Editing a nanobody against archaeal Gar1

The target is an archaeal Gar1, a protein of the H/ACA RNA-protein complex, which converts uridine to pseudouridine in RNA. The binder is a nanobody, numbered sequentially along its chain.

Target sequence: MNSHKRIRLLGAIQEIAFDGKYVVRATFAPNIGMSVLDNRKRVIGRVKRVFGPVNTPFVSIEPVDNYRLPDVVGKQVYVEGVDEHAKTKRRNG

Starting nanobody: QVQLVESGGGLVQAGGSLRLSCVVSGSVDIVLVAGWYRQAPGKQRELVAAISLLGKTKYVDSVKGRFTISKDNAKKTVYLQMNSLKPEDTADYFCNLILVDNPDNGVWGQGTQVTVSS

The two are predicted to dock like this:
């Protein structure tokens, strides 16, 4: 099995903020700095901030360019992660 | 630094309309709530209308059906459309933004005066 990254649905873009960041209503809290992909697996930005309710957080995304793209509101975006065994390690000692 | 500049106030006859604009400049973080407040002489500042990050709106009862808050993020502008104006709407109107990284009070503009004559 290649060391490949898993692609997980983050949510839909709710708004383009005043500074051009994308704001997503998500069903989980991604890690800061994770790559964000469109439905064609192109990197469109990185997770900048996670805020709001624990179960349905808002996620702000710093886009790879500063242009506001038309019709992005409502588009689904994904995060690229690693497999589950890359989680926190426990130490026996 | 974030700055808010209101405009569009003035003198108008009862039954008239005005559109207030609040132009946002500077480095603006995520806006949780944008709002319009008003203050008449000798009174406390009161909320008139607010719009949240999710697009939900709230209005004080006295302006429901007459005033509409909206925003245009591309122009960094928050609007208040005021129709069917009444003399009791006379006040200074202030724009307010609640930002995600500074949710206390947020940022305020200098205000724009609305005077409605009978």
């Amino acid at each position: 099995m290649n060391s490949h990254k898993r692609i997980r649905l983050l949510g839909a873009i709710q708004e383009i903020a005043f500074d051009g960041k994308y704001v997503v209503r998500a069903t989980f809290a991604p890690n800061i700095g994770m790559s964000v992909l469109d439905n064609r697996k192109r990197v469109i930005g990185r997770v900048k901030r996670v805020f709001g309710p624990v179960n349905t957080p808002f996620v702000s995304i710093e886009p790879v360019d500063n242009y506001r793209l038309p019709d992005v509101v409502g588009k689904q975006v994904y995060v690229e992660g690693v497999d589950e065994h890359a989680k926190t390690k426990r130490r026996n000692g | 630094q974030v700055q808010l500049v209101e405009s569009g106030g003035g003198l108008v006859q009862a039954g008239g309309s005005l559109r207030l604009s609040c132009v946002v400049s500077g480095s603006v973080d995520i806006v949780l709530v944008a709002g319009w407040y008003r203050q008449a002489p000798g009174k406390q500042r009161e909320l008139v209308a607010a719009i949240s990050l999710l697009g939900k709106t709230k209005y004080v009862d006295s302006v429901k059906g007459r005033f509409t808050i909206s925003k245009d993020n591309a122009k960094k502008t928050v609007y208040l459309q005021m129709n069917s104006l009444k003399p009791e709407d006379t006040a200074d109107y202030f724009c307010n933004l609640i930002l995600v990284d500074n949710p206390d009070n947020g940022v305020w503009g200098q205000g724009t005066q609305v005077t409605v004559s009978s």

The site is a face of beta strands and an adjoining loop, where the target's hydrophobic F18, V23, F51 and F58 mix with its charged E15, D19, R25 and R49. All structures and binding changes here come from calculation, and none has been observed in an experiment.

At the start, the nanobody's CDR1 lies against target F18 and F51, CDR2 covers target V23, F51 and F58, and CDR3 reaches target R49 and F51. The framework also takes part, at target E15 and F18. Each design is made from, and compared with, the best so far, called the parent. Edits are always in the nanobody.

The first design combines V28D and D29E in CDR1 with L54E in CDR2, and is predicted to destabilize the complex severely. In the parent, V28 rests on target F18 and L54 on target F58, while D29 forms a salt bridge with target R49. The variant has no reliable pose. Putting carboxylates where hydrophobic side chains meet aromatic rings is a likely cost, though the edits cannot be separated.

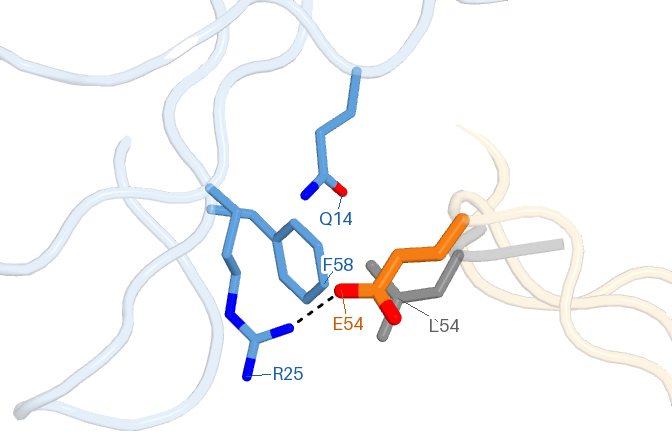
L54E near target Q14, R25 and F58, with the old side chain gray, the new one orange and target residues blue. These views use one predicted model apiece and draw its polar contacts as dashes; the text follows the consensus of the predictions, so the two can differ.

D29S, together with S52L in CDR2, is predicted to improve binding. D29 pairs with target R49 but also sits near the like charge of target D19. Serine gives up the salt bridge, lies against D19 and hydrogen bonds to it, and makes a backbone-to-backbone hydrogen bond with target F18. Nanobody I30 loses its contact with target S60. Position 52 has no lasting target contact either way, so serine is the likelier, though unproven, source of the gain. Both edits enter the parent.

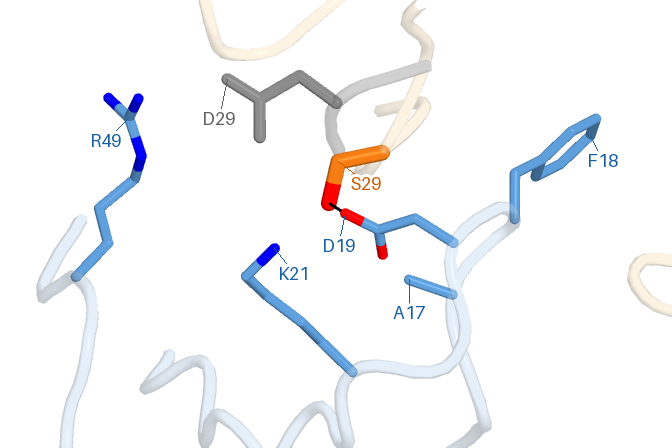
D29S with target A17, F18, D19, K21 and R49.

With V31K in CDR1 and L53M in CDR2, the design scores far below the parent. V31 normally touches target F18, and L53 nestles among target E15, V23, F51 and F58. No dependable pose emerges. Lysine brings charge to a nonpolar contact, and methionine trades a branched shape for a flexible one; either could be responsible.

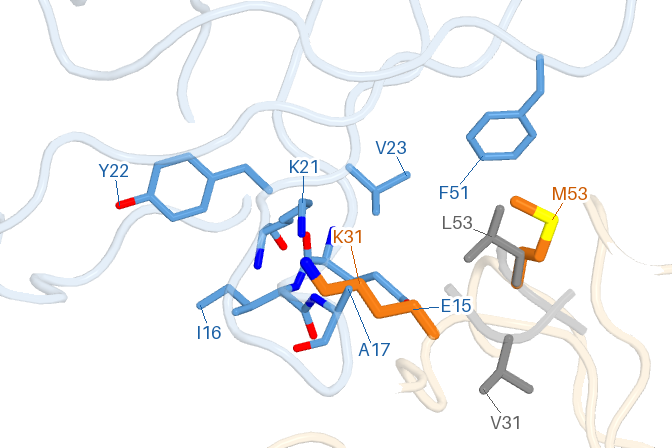
L53M and V31K laid onto the parent's pose, with target E15, I16, A17, K21, Y22, V23 and F51.

The CDR1 pair S29H and I30L is strongly disfavored by the calculation. The variant cannot be placed with confidence. Histidine may be too large for the spot serine occupies beside target D19, and leucine, branching farther from the backbone than isoleucine, may fit target V23 and F51 differently.

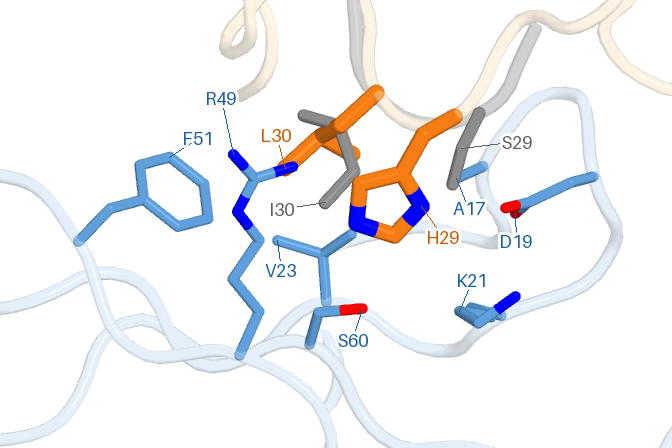
S29H and I30L with target A17, D19, K21, V23, R49, F51 and S60.

Next, I30F and L53R are computed to be highly unfavorable. Both parent residues lie on target V23 and F51. The variant's pose is uncertain, but crowding this hydrophobic patch with a ring and a long charged side chain is a plausible cause, even with acidic target E15 nearby.

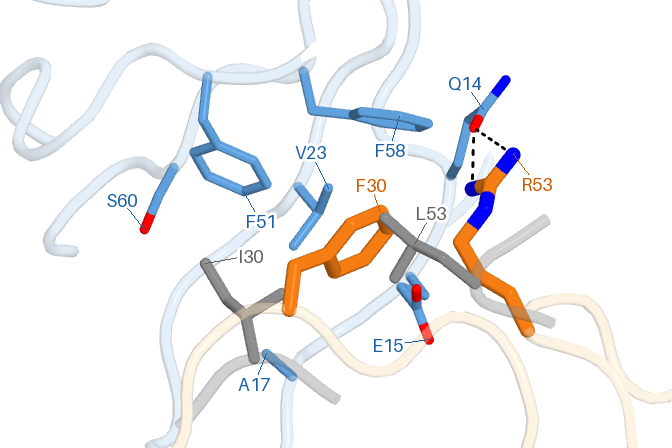
L53R and I30F with target Q14, E15, A17, V23, F51, F58 and S60.

S29D with L54S is predicted to impair binding. Aspartate regains the salt bridge to target R49, but gives up serine's hydrogen bonds and again faces the charge of target D19. L54 lies against target Q14, R25 and F58, whereas S54 only grazes Q14. Nanobody I30 also leaves target V23. Both lost hydrogen bonds and lost nonpolar contact may contribute.

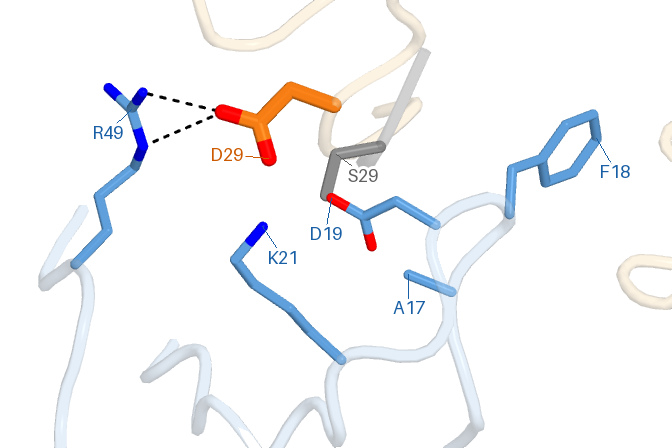
S29D with target A17, F18, D19, K21 and R49.

L54A, paired with V100L in CDR3, is favored by the calculation. Alanine keeps the contact with target F58 while dropping those with target Q14 and R25. L100 meets target R49 and F51, as valine does, and its longer reach may fill that space better. The contacts do not show which edit matters more. Both are carried forward.

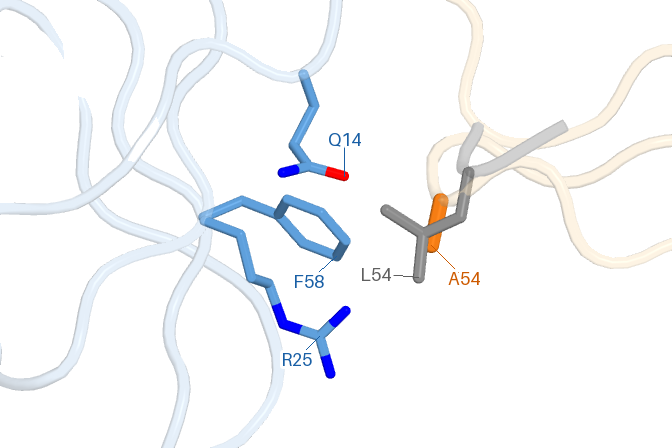
L54A with target Q14, R25 and F58.

G55F and K56G in CDR2, along with I98A in CDR3, are predicted to stabilize the complex. None of these positions holds a steady contact with the target, before or after. Their neighbors change, however: nanobody L53 gains a backbone hydrogen bond to target Q14, and A54 gains one to target R25. The effect seems indirect, perhaps because glycine's flexibility lets CDR2 settle against the strands. This design becomes the parent.

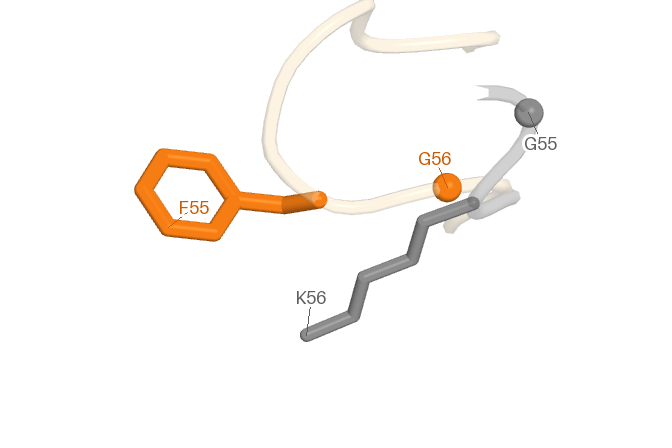
G55F and K56G, with the old binder laid onto the new pose and no target residue close enough to draw.

Restoring two starting residues through S29D and G56K is predicted to impair binding greatly. D29 again exchanges serine's hydrogen bonds for a salt bridge with target R49 and proximity to target D19. K56 stays clear of the target, yet both new CDR2 hydrogen bonds vanish and L53 leaves target V23, although A54 now touches target Q14. This fits a role for G56 in shaping the loop.

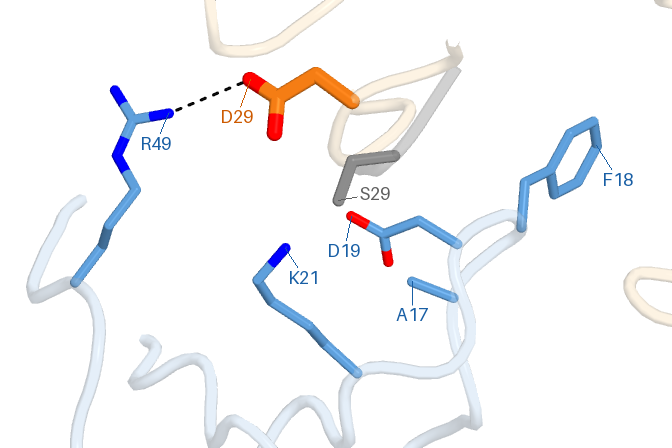
S29D with target A17, F18, D19, K21 and R49.

The reversions A54L and L100V score below the parent. L54 touches target P53 and F58 but lacks alanine's backbone hydrogen bond to target R25. V100 keeps the same partners as leucine. Farther away, nanobody S29 loses its hydrogen bond and packing with target D19, suggesting that the whole nanobody sits a little differently.

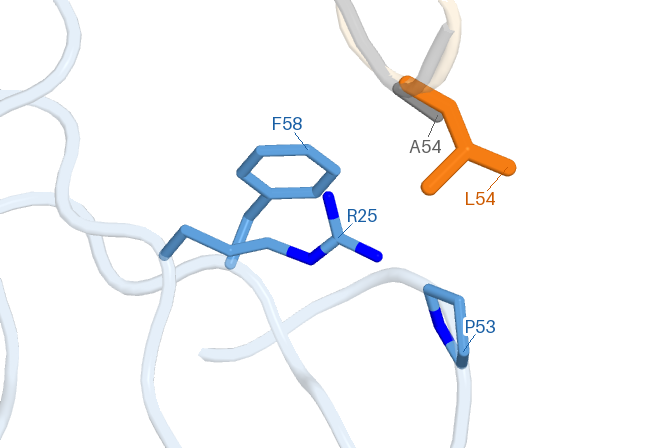
A54L with target R25, P53 and F58.

For S29I with L53F, the predicted result is a much less stable complex. No trustworthy pose is found. Isoleucine has no hydroxyl to offer target D19, and phenylalanine may be too broad for leucine's place among target V23, F51 and F58.

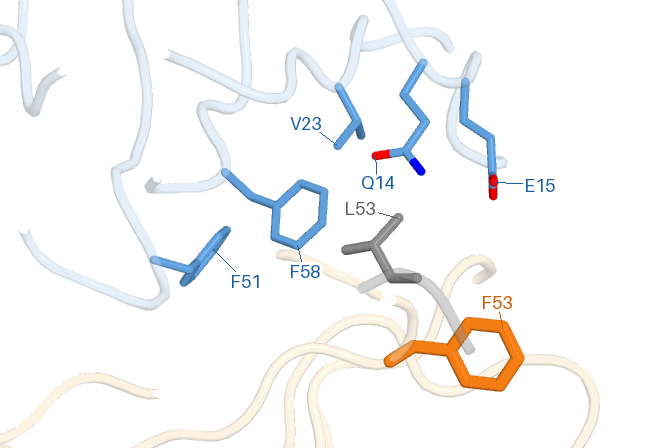
L53F with target Q14, E15, V23, F51 and F58.

V28P and L100I are computed to be unfavorable. Each keeps its partners, P28 on target F18 and I100 on target R49 and F51. Nanobody S29, though, loses its hold on both target F18 and D19. Proline restricts the backbone and may pull its neighbor out of position, but an effect of I100 cannot be excluded.

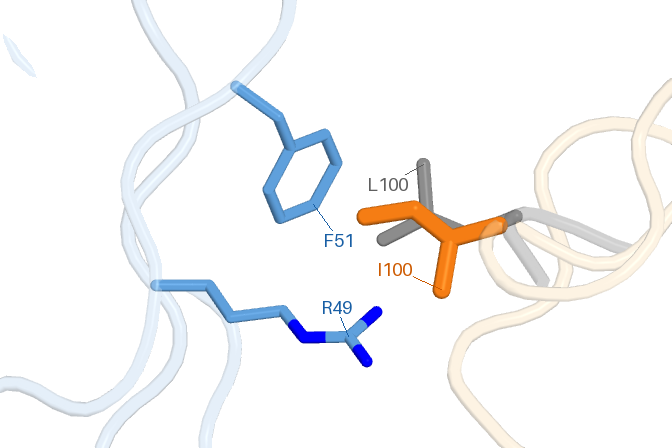
L100I with target R49 and F51.

The aromatic pair I30F and L100Y scores far below the parent. F30 extends beyond target V23 and F51 to target F58 and S60, and Y100 still lies on target R49 and F51. Meanwhile, nanobody S29 loses its hydrogen bonds to target F18 and D19, and L53 loses target E15. The larger rings seem to win contact at the expense of the surrounding fit.

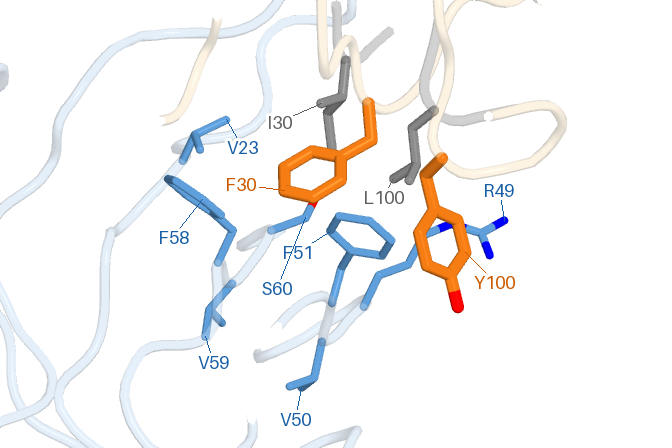
I30F and L100Y with target V23, R49, V50, F51, F58, V59 and S60.

The calculation disfavors S29D combined with L100V. This time D29 only brushes target R49, so no salt bridge offsets the loss of serine's hydrogen bonds. V100 retains target R49 and F51. The drop is smaller than when S29D accompanies G56K in the same parent, another hint that G56 matters.

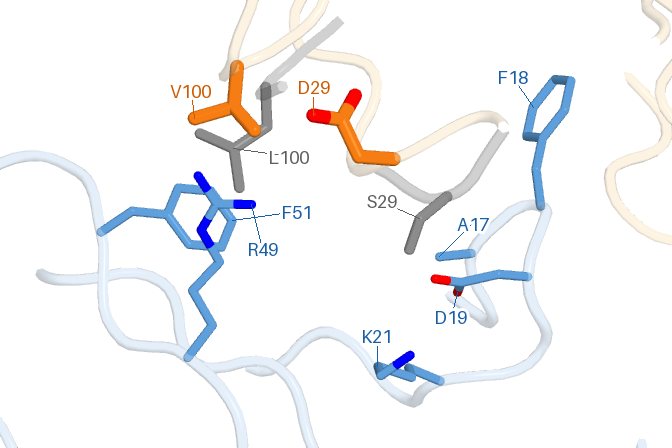
S29D and L100V with target A17, F18, D19, K21, R49 and F51.

S29N and I30S are predicted to weaken binding sharply. The variant has no well-defined pose. Asparagine can hydrogen bond but is bulkier than serine, and S30 removes most of the nonpolar surface that covers target V23 and F51.

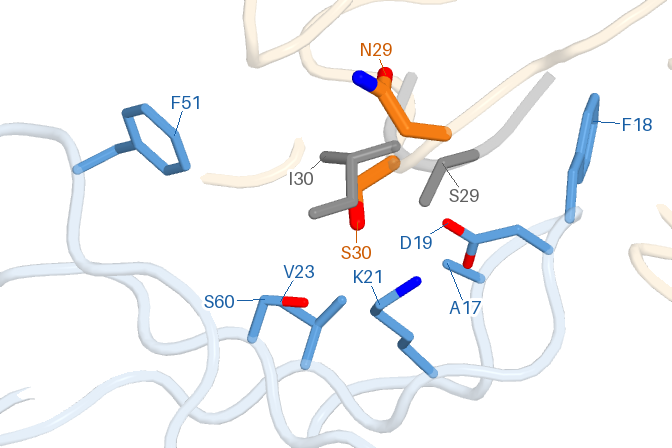
S29N and I30S with target A17, F18, D19, K21, V23, F51 and S60.

A design carrying S29Q, L53V and L100R is heavily disfavored by the calculation. Without a credible pose, the reasons are tentative. Glutamine may overfill the space by target D19, valine may fall short of leucine's hydrophobic partners, and arginine would bring a like charge toward target R49.

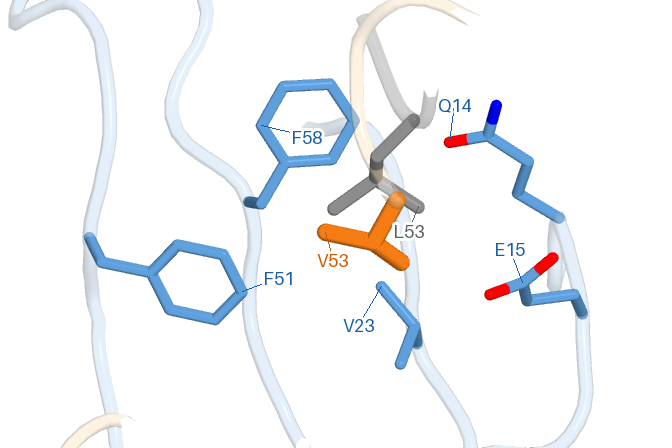
L53V with target Q14, E15, V23, F51 and F58.

V31R with L53M is predicted to destabilize the complex by a wide margin. As with V31K and L53M earlier, the pose is unresolved. A positive charge again replaces the valine on target F18, but methionine is present both times, so neither position can be singled out.

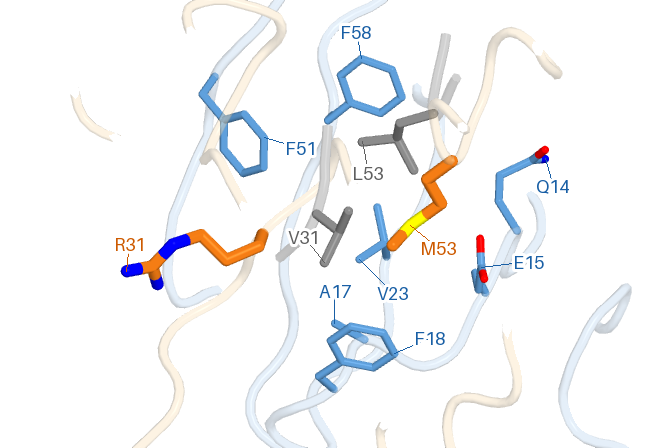
L53M and V31R with target Q14, E15, A17, F18, V23, F51 and F58.

The best design overall carries D29S, S52L, L54A, G55F, K56G, I98A and V100L. It scores far above the starting nanobody, and its interface is predicted with confidence.

Final nanobody: QVQLVESGGGLVQAGGSLRLSCVVSGSVSIVLVAGWYRQAPGKQRELVAAILLAFGTKYVDSVKGRFTISKDNAKKTVYLQMNSLKPEDTADYFCNLALLDNPDNGVWGQGTQVTVSS

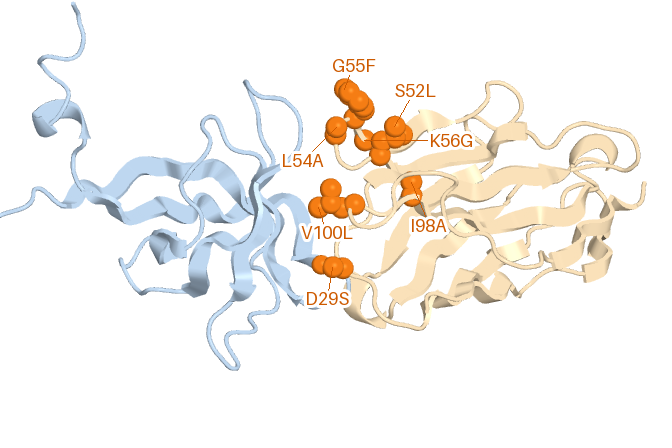
The whole final complex, with the target pale blue, the nanobody pale orange and side chains that differ from the start as orange spheres.

Against this face of Gar1, the predictions favor closely fitted aliphatic side chains on the hydrophobic residues. Nanobody V24, V28 and V31 gather around target F18, I30 and L53 cover target V23 and F51, and L100 lies on target R49 and F51. Every design that replaces I30, V31 or L53 scores far lower, though always with another edit present.

At the edges, the calculations prefer small residues that permit hydrogen bonds: S29 at target F18 and D19, and A54 at target R25 and F58, with G56 possibly helping to shape CDR2. Charged and polar support comes from framework K71 and N73 at target E15, and from CDR3 D101, which pairs with target R49 in the final design. None of these supporting positions is tested by an edit.

The predictions argue against an acid or a bulky residue at nanobody position 29, proline just before it, charges on the hydrophobic contacts, and larger rings at positions 30, 53 and 100. Extra contact appears to be a poor trade when it costs the hydrogen bonds that seat the loops.